# Fitting a minibinder to a bacterial class II cytochrome c

A methionine, flexible and nonpolar, sits among lysines on a mostly helical surface of bacterial class II cytochrome c. That surface is the target of an 87-residue minibinder.

Target sequence: MNKKLKMTVLALVSSAILSTAVQASNFKEADDAIHYRQSAFSLMAHNFGDMGAMLKGKKPFDSEIFAMRAQNVAALSKLPLEGFIPGSDQGETEALAKIWTEKSDFDAKMKTLQDNAAALLLASASDDKKLLKQSFMQVAKSCKGCHDVYKKD

Starting binder: MDKKKAFALLLAFEALEDRDDVDADDKESGLEFLDEIIENKDYSSYKLALEFFNVDEIEIMIEILNDLPSSPEFDEAIKVLKERLEE

Predicted structure:
């Protein structure tokens, strides 16, 4: 009686442990992770593109909107990394499989993007348009540097 | 190749350095960026140097370069500047 009950309780605890391990991943399937990171990149591209349009003179420069866009880019730049789970180079994605064999370099490039986005946010609080352009270009260079290595042509 | 284009832009921006009709801070930023990418052999980033300039400045830069004695480098730089206007 007691051994049967202990084994049953142990099996339930083991199932709960496995369930908590699955919950540590926000994604049940690779397709969900792909959609998550693509959504984050899409929102980031919109906010960053609006900043670029202002700096290029395609629309009037508005310092409050520019700072809000920079805040969004900084926050959004932190999201995509968790969406790069193993096996998520399959399906509707442009991500290359080499992300996982060169994971330390990929992570470093994502960190550089995040750091440059934070610096752009700090610069956006200044009235130094030269600093804004330079900080904006460091973010753009970060985006290109990662795409050149880890994104399908 | 991207290296040839990066050096062509560098020579063009240097020729424009003393011009008053292009913003001095934009020229300085563009030159500093080109120097950085050339030093690091990051030649594929050459087009990003053009993002320091608005559309009106790009048009003025093309006009100035067309009035200078032609060279293979200036011809290449003008081609890159015109491609920027089409984006």
């Amino acid at each position: 009686m007691n051994k049967k009950l202990k084994m049953t309780v142990l099996a339930l605890v083991s199932s709960a442990i496995l369930s908590t391990a699955v919950q540590a991943s926000n994604f049940k399937e690779a397709d969900d992770a792909i959609h998550y990171r693509q959504s984050a990149f899409s929102l980031m591209a919109h906010n960053f593109g609006d900043m670029g349009a202002m700096l290029k003179g395609k629309k009037p420069f508005d310092s409050e909107i520019f700072a809000m866009r920079a805040q969004n880019v900084a926050a959004l730049s932190k999201l995509p990394l968790e969406g790069f789970i193993p096996g998520s180079d399959q399906g509707e994605t442009e991500a290359l499989a080499k992300i996982w064999t060169e994971k330390s370099d990929f992570d470093a490039k994502m960190k550089t993007l995040q750091d440059n986005a934070a610096a752009l946010l700090l610069a956006s609080a200044s009235d130094d348009k030269k600093l804004l352009k330079q900080s904006f270009m460091q973010v753009a260079k970060s985006c290109k540097g990662c795409h050149d290595v880890y994104k399908k042509d | 190749m991207d290296k040839k284009k990066a050096f062509a832009l560098l020579l063009a921006f240097e020729a424009l350095e003393d011009r008053d009709d292009v913003d001095a801070d934009d020229k300085e930023s563009g030159l500093e960026f080109l120097d950085e990418i050339i030093e690091n052999k990051d030649y594929s980033s050459y087009k990003l140097a053009l993002e320091f300039f608005n559309v009106d400045e790009i048009e003025i830069m093309i006009e100035i370069l067309n009035d200078l004695p032609s060279s293979p480098e200036f011809d290449e730089a003008i081609k890159v500047l015109k491609e920027r206007l089409e984006e």

The methionine is M137. At the start, binder L48, E51 and F52 rest against it, while binder D26, E28, E36 and E51 form salt bridges with target K133, K130, K141 and K56, respectively.

All structures and binding outcomes here are predictions from a modeled interface, not measurements. Each step makes replacements in the parent, the best design so far, and is judged against it.

## Step 1: F33→I

What happens when isoleucine replaces a phenylalanine in binder helix 2?

Result: Computed binding goes down. The parent's ring only grazes target M137 and K141, and the variant has no reliable placement. Isoleucine branches at its beta carbon, next to the backbone, which may fit this helical position poorly.

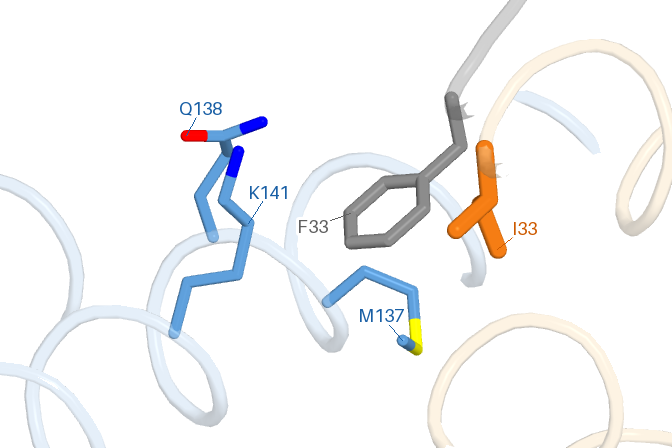
F33→I, with the old side chain in gray, the new one in orange, and target M137, Q138 and K141 in blue. The close-ups each come from a single predicted structure, whose polar contacts are dashed; the description keeps to bonds found in a majority of the models.

## Step 2: S45→A/V55→I

How does the binder fare without a hydroxyl in helix 3 and with an extra carbon in helix 4?

Result: It ranks lower. Binder S45 lightly touches target K144, and binder V55 brushes target K56 and K58. The variant's bound arrangement is uncertain, so the contacts cannot explain the loss or assign it to either replacement.

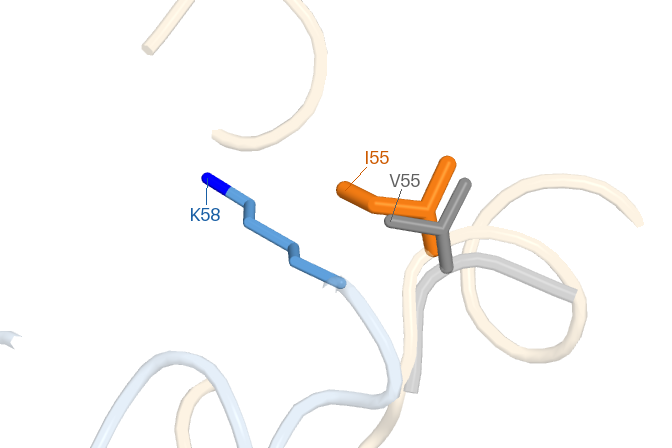
V55→I beside target K58.

## Step 3: F33→V/D42→E

What if valine takes binder position 33 while an acidic loop residue grows longer?

Result: Predicted affinity is lower. Both original residues skim target K141, with binder F33 also near target M137, and no dependable new contacts emerge. Valine shares isoleucine's beta branching, a possible common cause with step 1, but D42→E could also contribute.

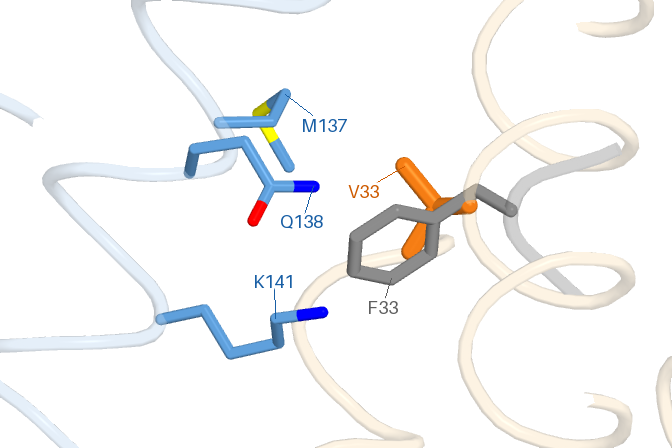
F33→V with target M137, Q138 and K141.

## Step 4: S45→K

What does a long, positive side chain do at binder position 45?

Result: Computed binding goes down sharply. The small serine lies at the edge of target K144, so a lysine here would plausibly be repelled. This remains an inference, since the variant cannot be placed with confidence.

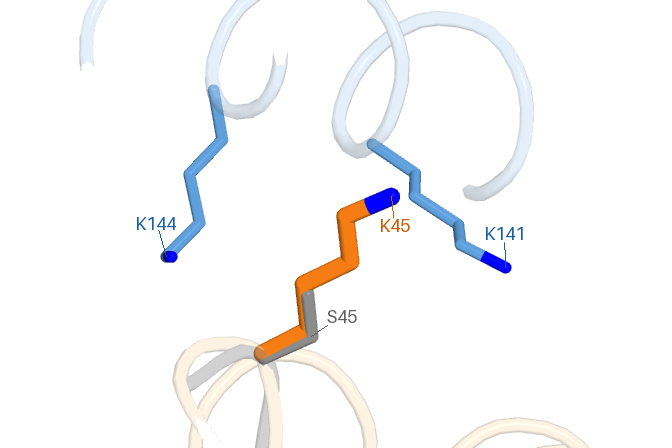
S45→K, laid onto the parent's pose, with target K141 and K144.

## Step 5: L48→D

How does aspartate compare with leucine in binder helix 3?

Result: The replacement is expected to reduce affinity. Binder L48 lies against target M137, A140 and K141, whereas the aspartate variant finds no clear binding mode. A short, charged side chain probably cannot cover this nonpolar patch, even with lysines nearby to attract it.

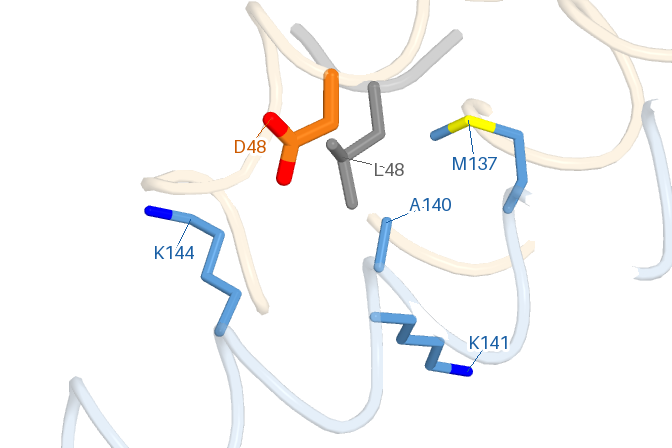
L48→D with target M137, A140, K141 and K144.

## Step 6: E36→V

What follows from trading a glutamate in binder helix 2 for valine?

Result: The variant ranks lower. Binder E36 forms a salt bridge with target K141, which uncharged valine cannot do. Losing that attraction is a likely cause, although the new complex is too uncertain to inspect.

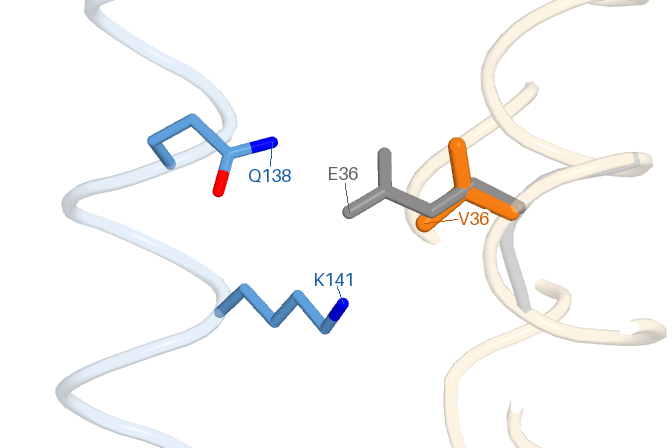
E36→V, superimposed on the parent's pose, with target Q138 and K141.

## Step 7: S44→M

How does the interface respond to methionine at binder position 44, in helix 3?

Result: The change is expected to hurt binding. Binder S44 hydrogen-bonds with target K144, partly through backbone atoms. Methionine removes the hydroxyl and adds bulk, either of which could disturb this close polar contact. No trustworthy pose is available to distinguish them.

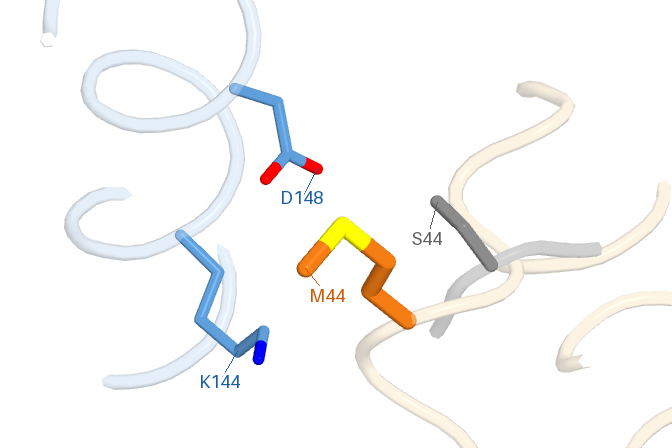
S44→M near target K144 and D148.

## Step 8: E36→M

What if binder position 36 receives a neutral side chain closer to glutamate in length?

Result: Predicted affinity is lower, and the starting design remains the parent. The bridge to target K141 is again impossible, and the variant's placement is unresolved. Since both short and long nonpolar residues fall behind, the negative charge probably matters more than reach alone.

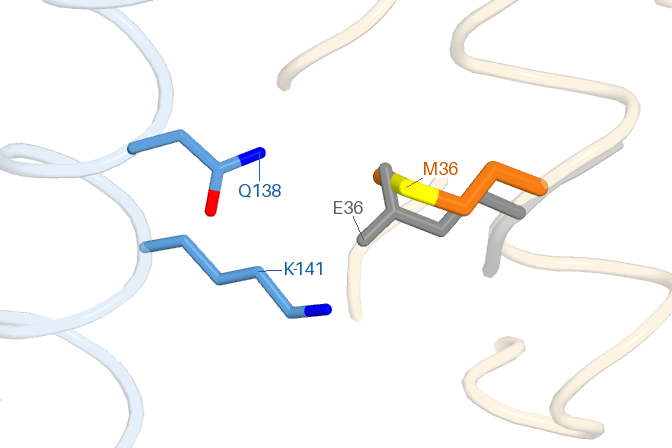
E36→M with target Q138 and K141.

## Step 9: N54→E

What happens when an asparagine in a binder loop becomes glutamate?

Result: Computed binding goes up, and this variant becomes the parent. Binder E54 keeps the asparagine's packing against target K56 and adds a salt bridge to target K129. Elsewhere, binder E87 gains a backbone hydrogen bond with target K58. The benefit plausibly comes from adding a complementary charge while preserving an existing contact.

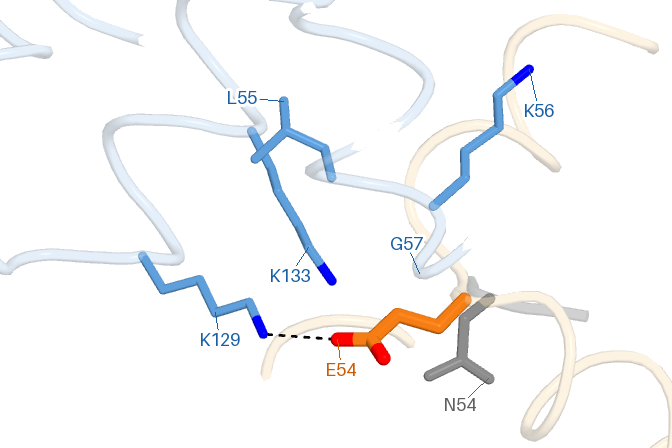
N54→E among target L55, K56, G57, K129 and K133.

## Step 10: R84→E/E87→D

What comes of reversing a charge in binder helix 5 and shortening the terminal acid?

Result: Predicted affinity is much higher, and both replacements are carried forward. Binder R84 lay against target K56, positive beside positive, whereas E84 forms a salt bridge with it. Binder D87 only brushes target K58, where E87 had a backbone hydrogen bond.

Target K56 also changes partners, leaving binder E51 and gaining backbone hydrogen bonds with binder L50 and F53. Charge reversal is an appealing explanation, but this step does not separate the two replacements.

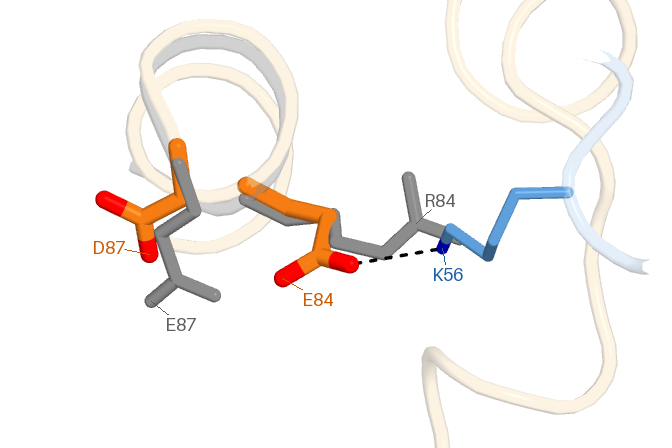
R84→E/E87→D with target K56.

## Step 11: E32→N/V55→K

How does the binder fare with one less acid in helix 2 and a lysine in helix 4?

Result: It ranks far lower. In the current parent, binder V55 shares a backbone-to-backbone hydrogen bond with target K56 and leans on target K58, while binder E32 hardly reaches target Q134. The variant has no convincing bound structure. Both replacements make the binder less negative, which probably suits this lysine-rich surface poorly.

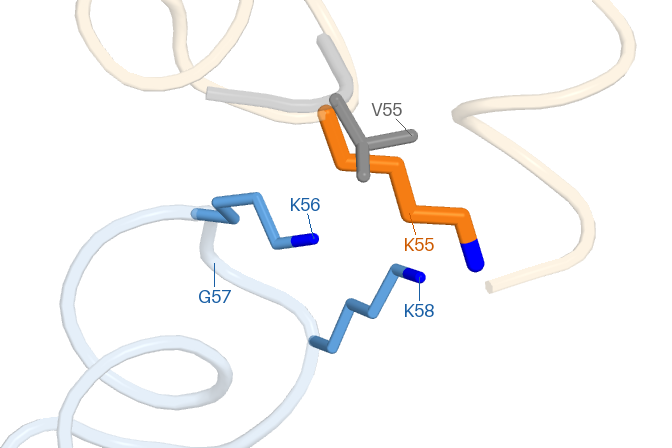
V55→K beside target K56, G57 and K58.

## Step 12: V55→D

What about a negative charge at binder position 55?

Result: Computed binding goes down. Aspartate retains the backbone hydrogen bond with target K56 and forms salt bridges with target K56 and K58, but valine's packing against K58 is gone. The bridges may not repay that loss and the cost of stripping water from a carboxylate. Valine stays.

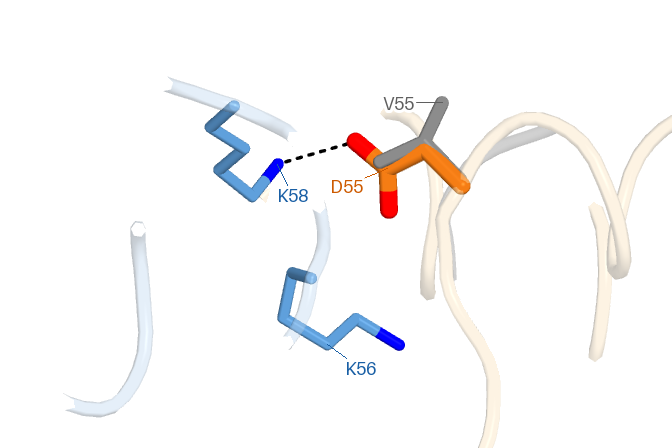
V55→D with target K56 and K58.

## Step 13: S29→T/S45→G

What happens when one binder serine gains a methyl group and another loses its side chain?

Result: Together they are expected to reduce affinity greatly. In the parent, binder S29 hydrogen-bonds to target Q134, and binder S45 now both bonds to and rests against target K144. Threonine and glycine keep only glancing contacts.

Binder L50, E51 and F52 also lose contacts with target K56, M137 and Q134, respectively. Both new residues are imperfect helix formers and may unsettle the interface, though their shares are unknown.

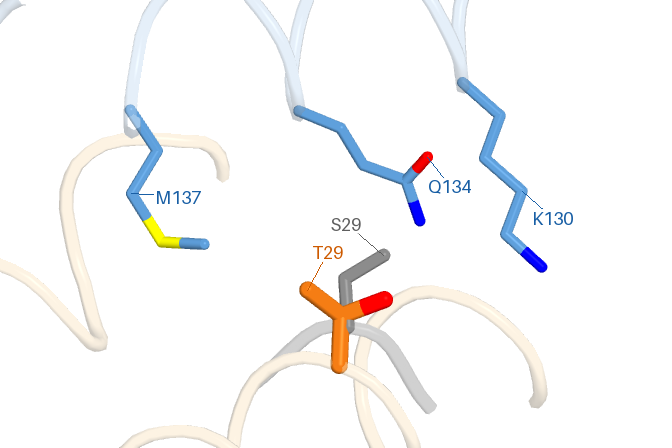
S29→T with target K130, Q134 and M137.

## Step 14: L48→E

How does glutamate, one carbon longer than aspartate, perform at binder position 48?

Result: Predicted affinity is much lower. Leucine covers target M137 and A140 in this parent, while glutamate keeps only M137. Binder D25 loses its salt bridge to target K130, and binder D42 and S45 lose their polar links to target K144. Together with step 5, this suggests that the patch needs a nonpolar partner.

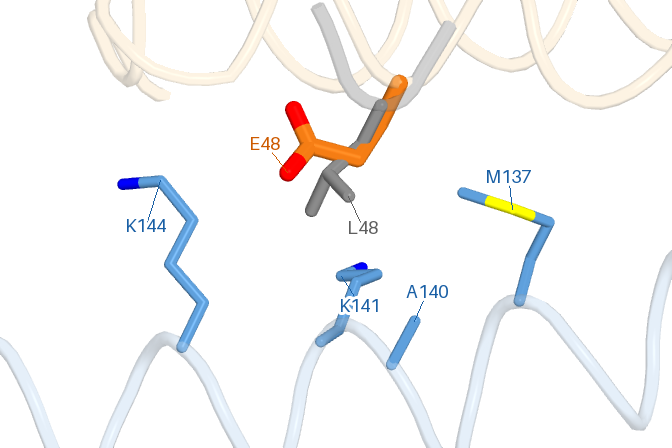
L48→E with target M137, A140, K141 and K144.

## Step 15: F33→L

What does leucine do at the binder position where isoleucine and valine were tried?

Result: It is expected to enhance affinity and joins the parent. Phenylalanine packs against target M137, whereas leucine engages both M137 and K141. Binder E54 also gains a salt bridge with target K133.

Leucine branches farther from the backbone than isoleucine or valine and favors helices, which may explain the difference. Those residues were tried in an earlier parent, however, so the comparison is imperfect.

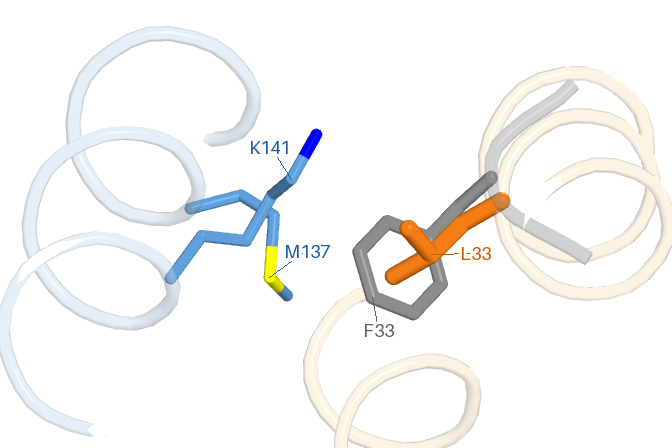
F33→L with target M137 and K141.

## Step 16: D25→P

How does proline compare with aspartate in binder helix 2?

Result: Computed binding goes down steeply. Binder D25 both packs and forms a salt bridge with target K130. Proline removes the charge and restricts the backbone. Either could matter, and the variant's geometry is too doubtful to say which.

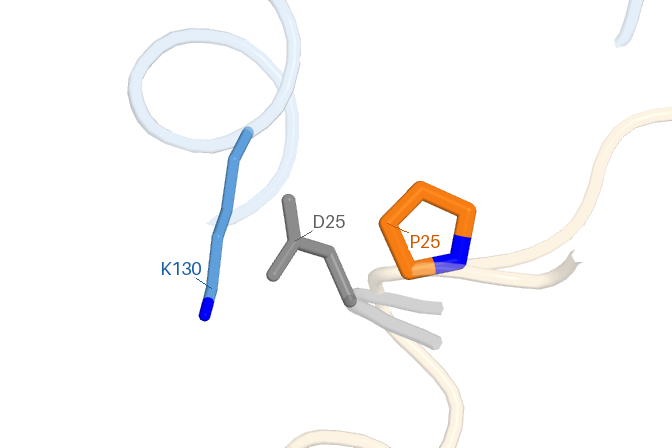
D25→P beside target K130.

## Step 17: L48→N/E57→I

What if binder position 48 becomes polar but neutral, while an acid in helix 4 becomes nonpolar?

Result: The pair ranks far lower. Binder L48 sits against target M137 and K141, while binder E57 has only a faint contact with target K133. The variant yields no credible pose. Lost nonpolar packing would fit the other replacements at position 48, but E57→I may share responsibility.

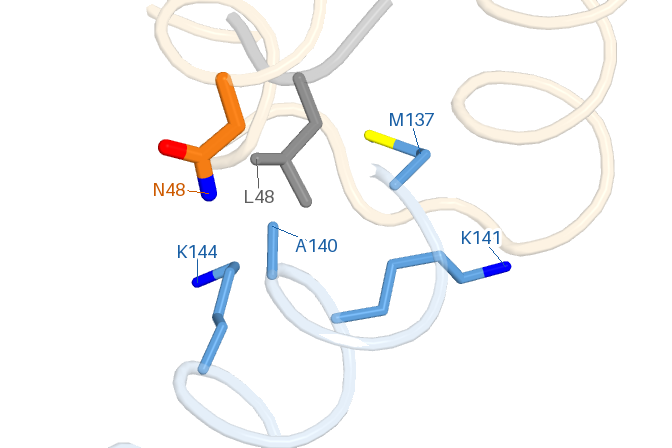
L48→N with target M137, A140, K141 and K144.

## Step 18: A49→F/E84→A

What follows from adding a ring to binder helix 3 and trimming position 84 to alanine?

Result: The combination is expected to hurt binding badly, so the parent stands. Neither residue at binder position 49 contacts the target steadily. Binder A84 gives up the salt bridge to target K56 and merely grazes target K58.

Target K56 returns to binder E51 and loses its backbone hydrogen bonds with binder L50 and F53, while binder L33 loses its packing against target K141. This partial reversal of step 10 suggests that E84 helps position K56, although the new ring could also distort the binder.

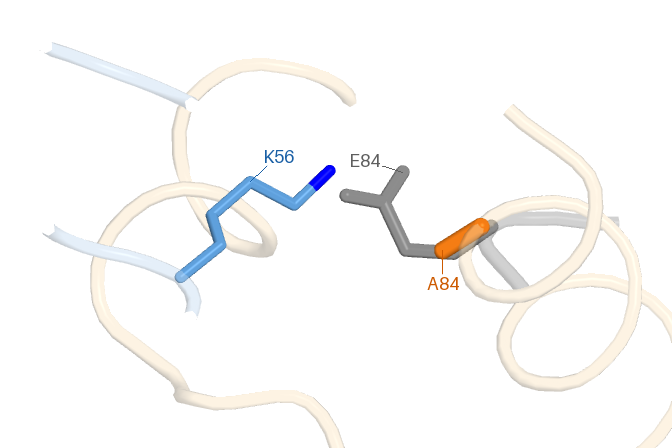
E84→A with target K56.

## The final design

The overall best design comes from step 15 and carries F33→L/N54→E/R84→E/E87→D. It ranks far higher than the start, and its interface is predicted with confidence.

Final binder: MDKKKAFALLLAFEALEDRDDVDADDKESGLELLDEIIENKDYSSYKLALEFFEVDEIEIMIEILNDLPSSPEFDEAIKVLKEELED

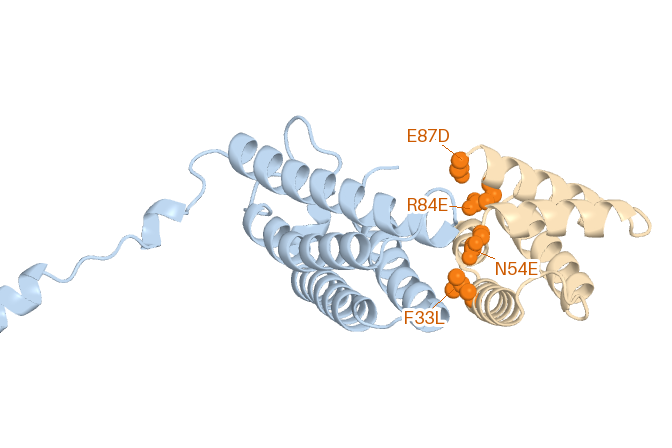
The whole final complex, with the target in pale blue, the binder in pale orange, and side chains that differ from the start as orange spheres.

## What this target wants from a binder

The predictions favor a nonpolar center over target M137, supplied by binder L33, L48 and F52. Leucine is the preferred residue among those tried at 33 and 48, while the case for F52 rests on its contacts alone.

Around that center, they favor acids facing lysines. Binder D25 and E28 pair with target K130, binder D26 and E54 with target K133, and binder E36, D42 and E84 with target K141, K144 and K56, respectively. Small serines at binder positions 29, 44 and 45 provide hydrogen bonds to target Q134 and K144. Binder L50, F53 and V55 hold target K56 through backbone hydrogen bonds, with the valine also lying against target K58.

The predictions argue against adding positive charge near the lysines, removing paired acids or the interface serines, and putting polar residues at binder position 48 or beta-branched ones at 33. Negative charge is favored where it preserves existing packing, as at 54, and disfavored where it displaces a well-seated nonpolar side chain, as at 48 and 55.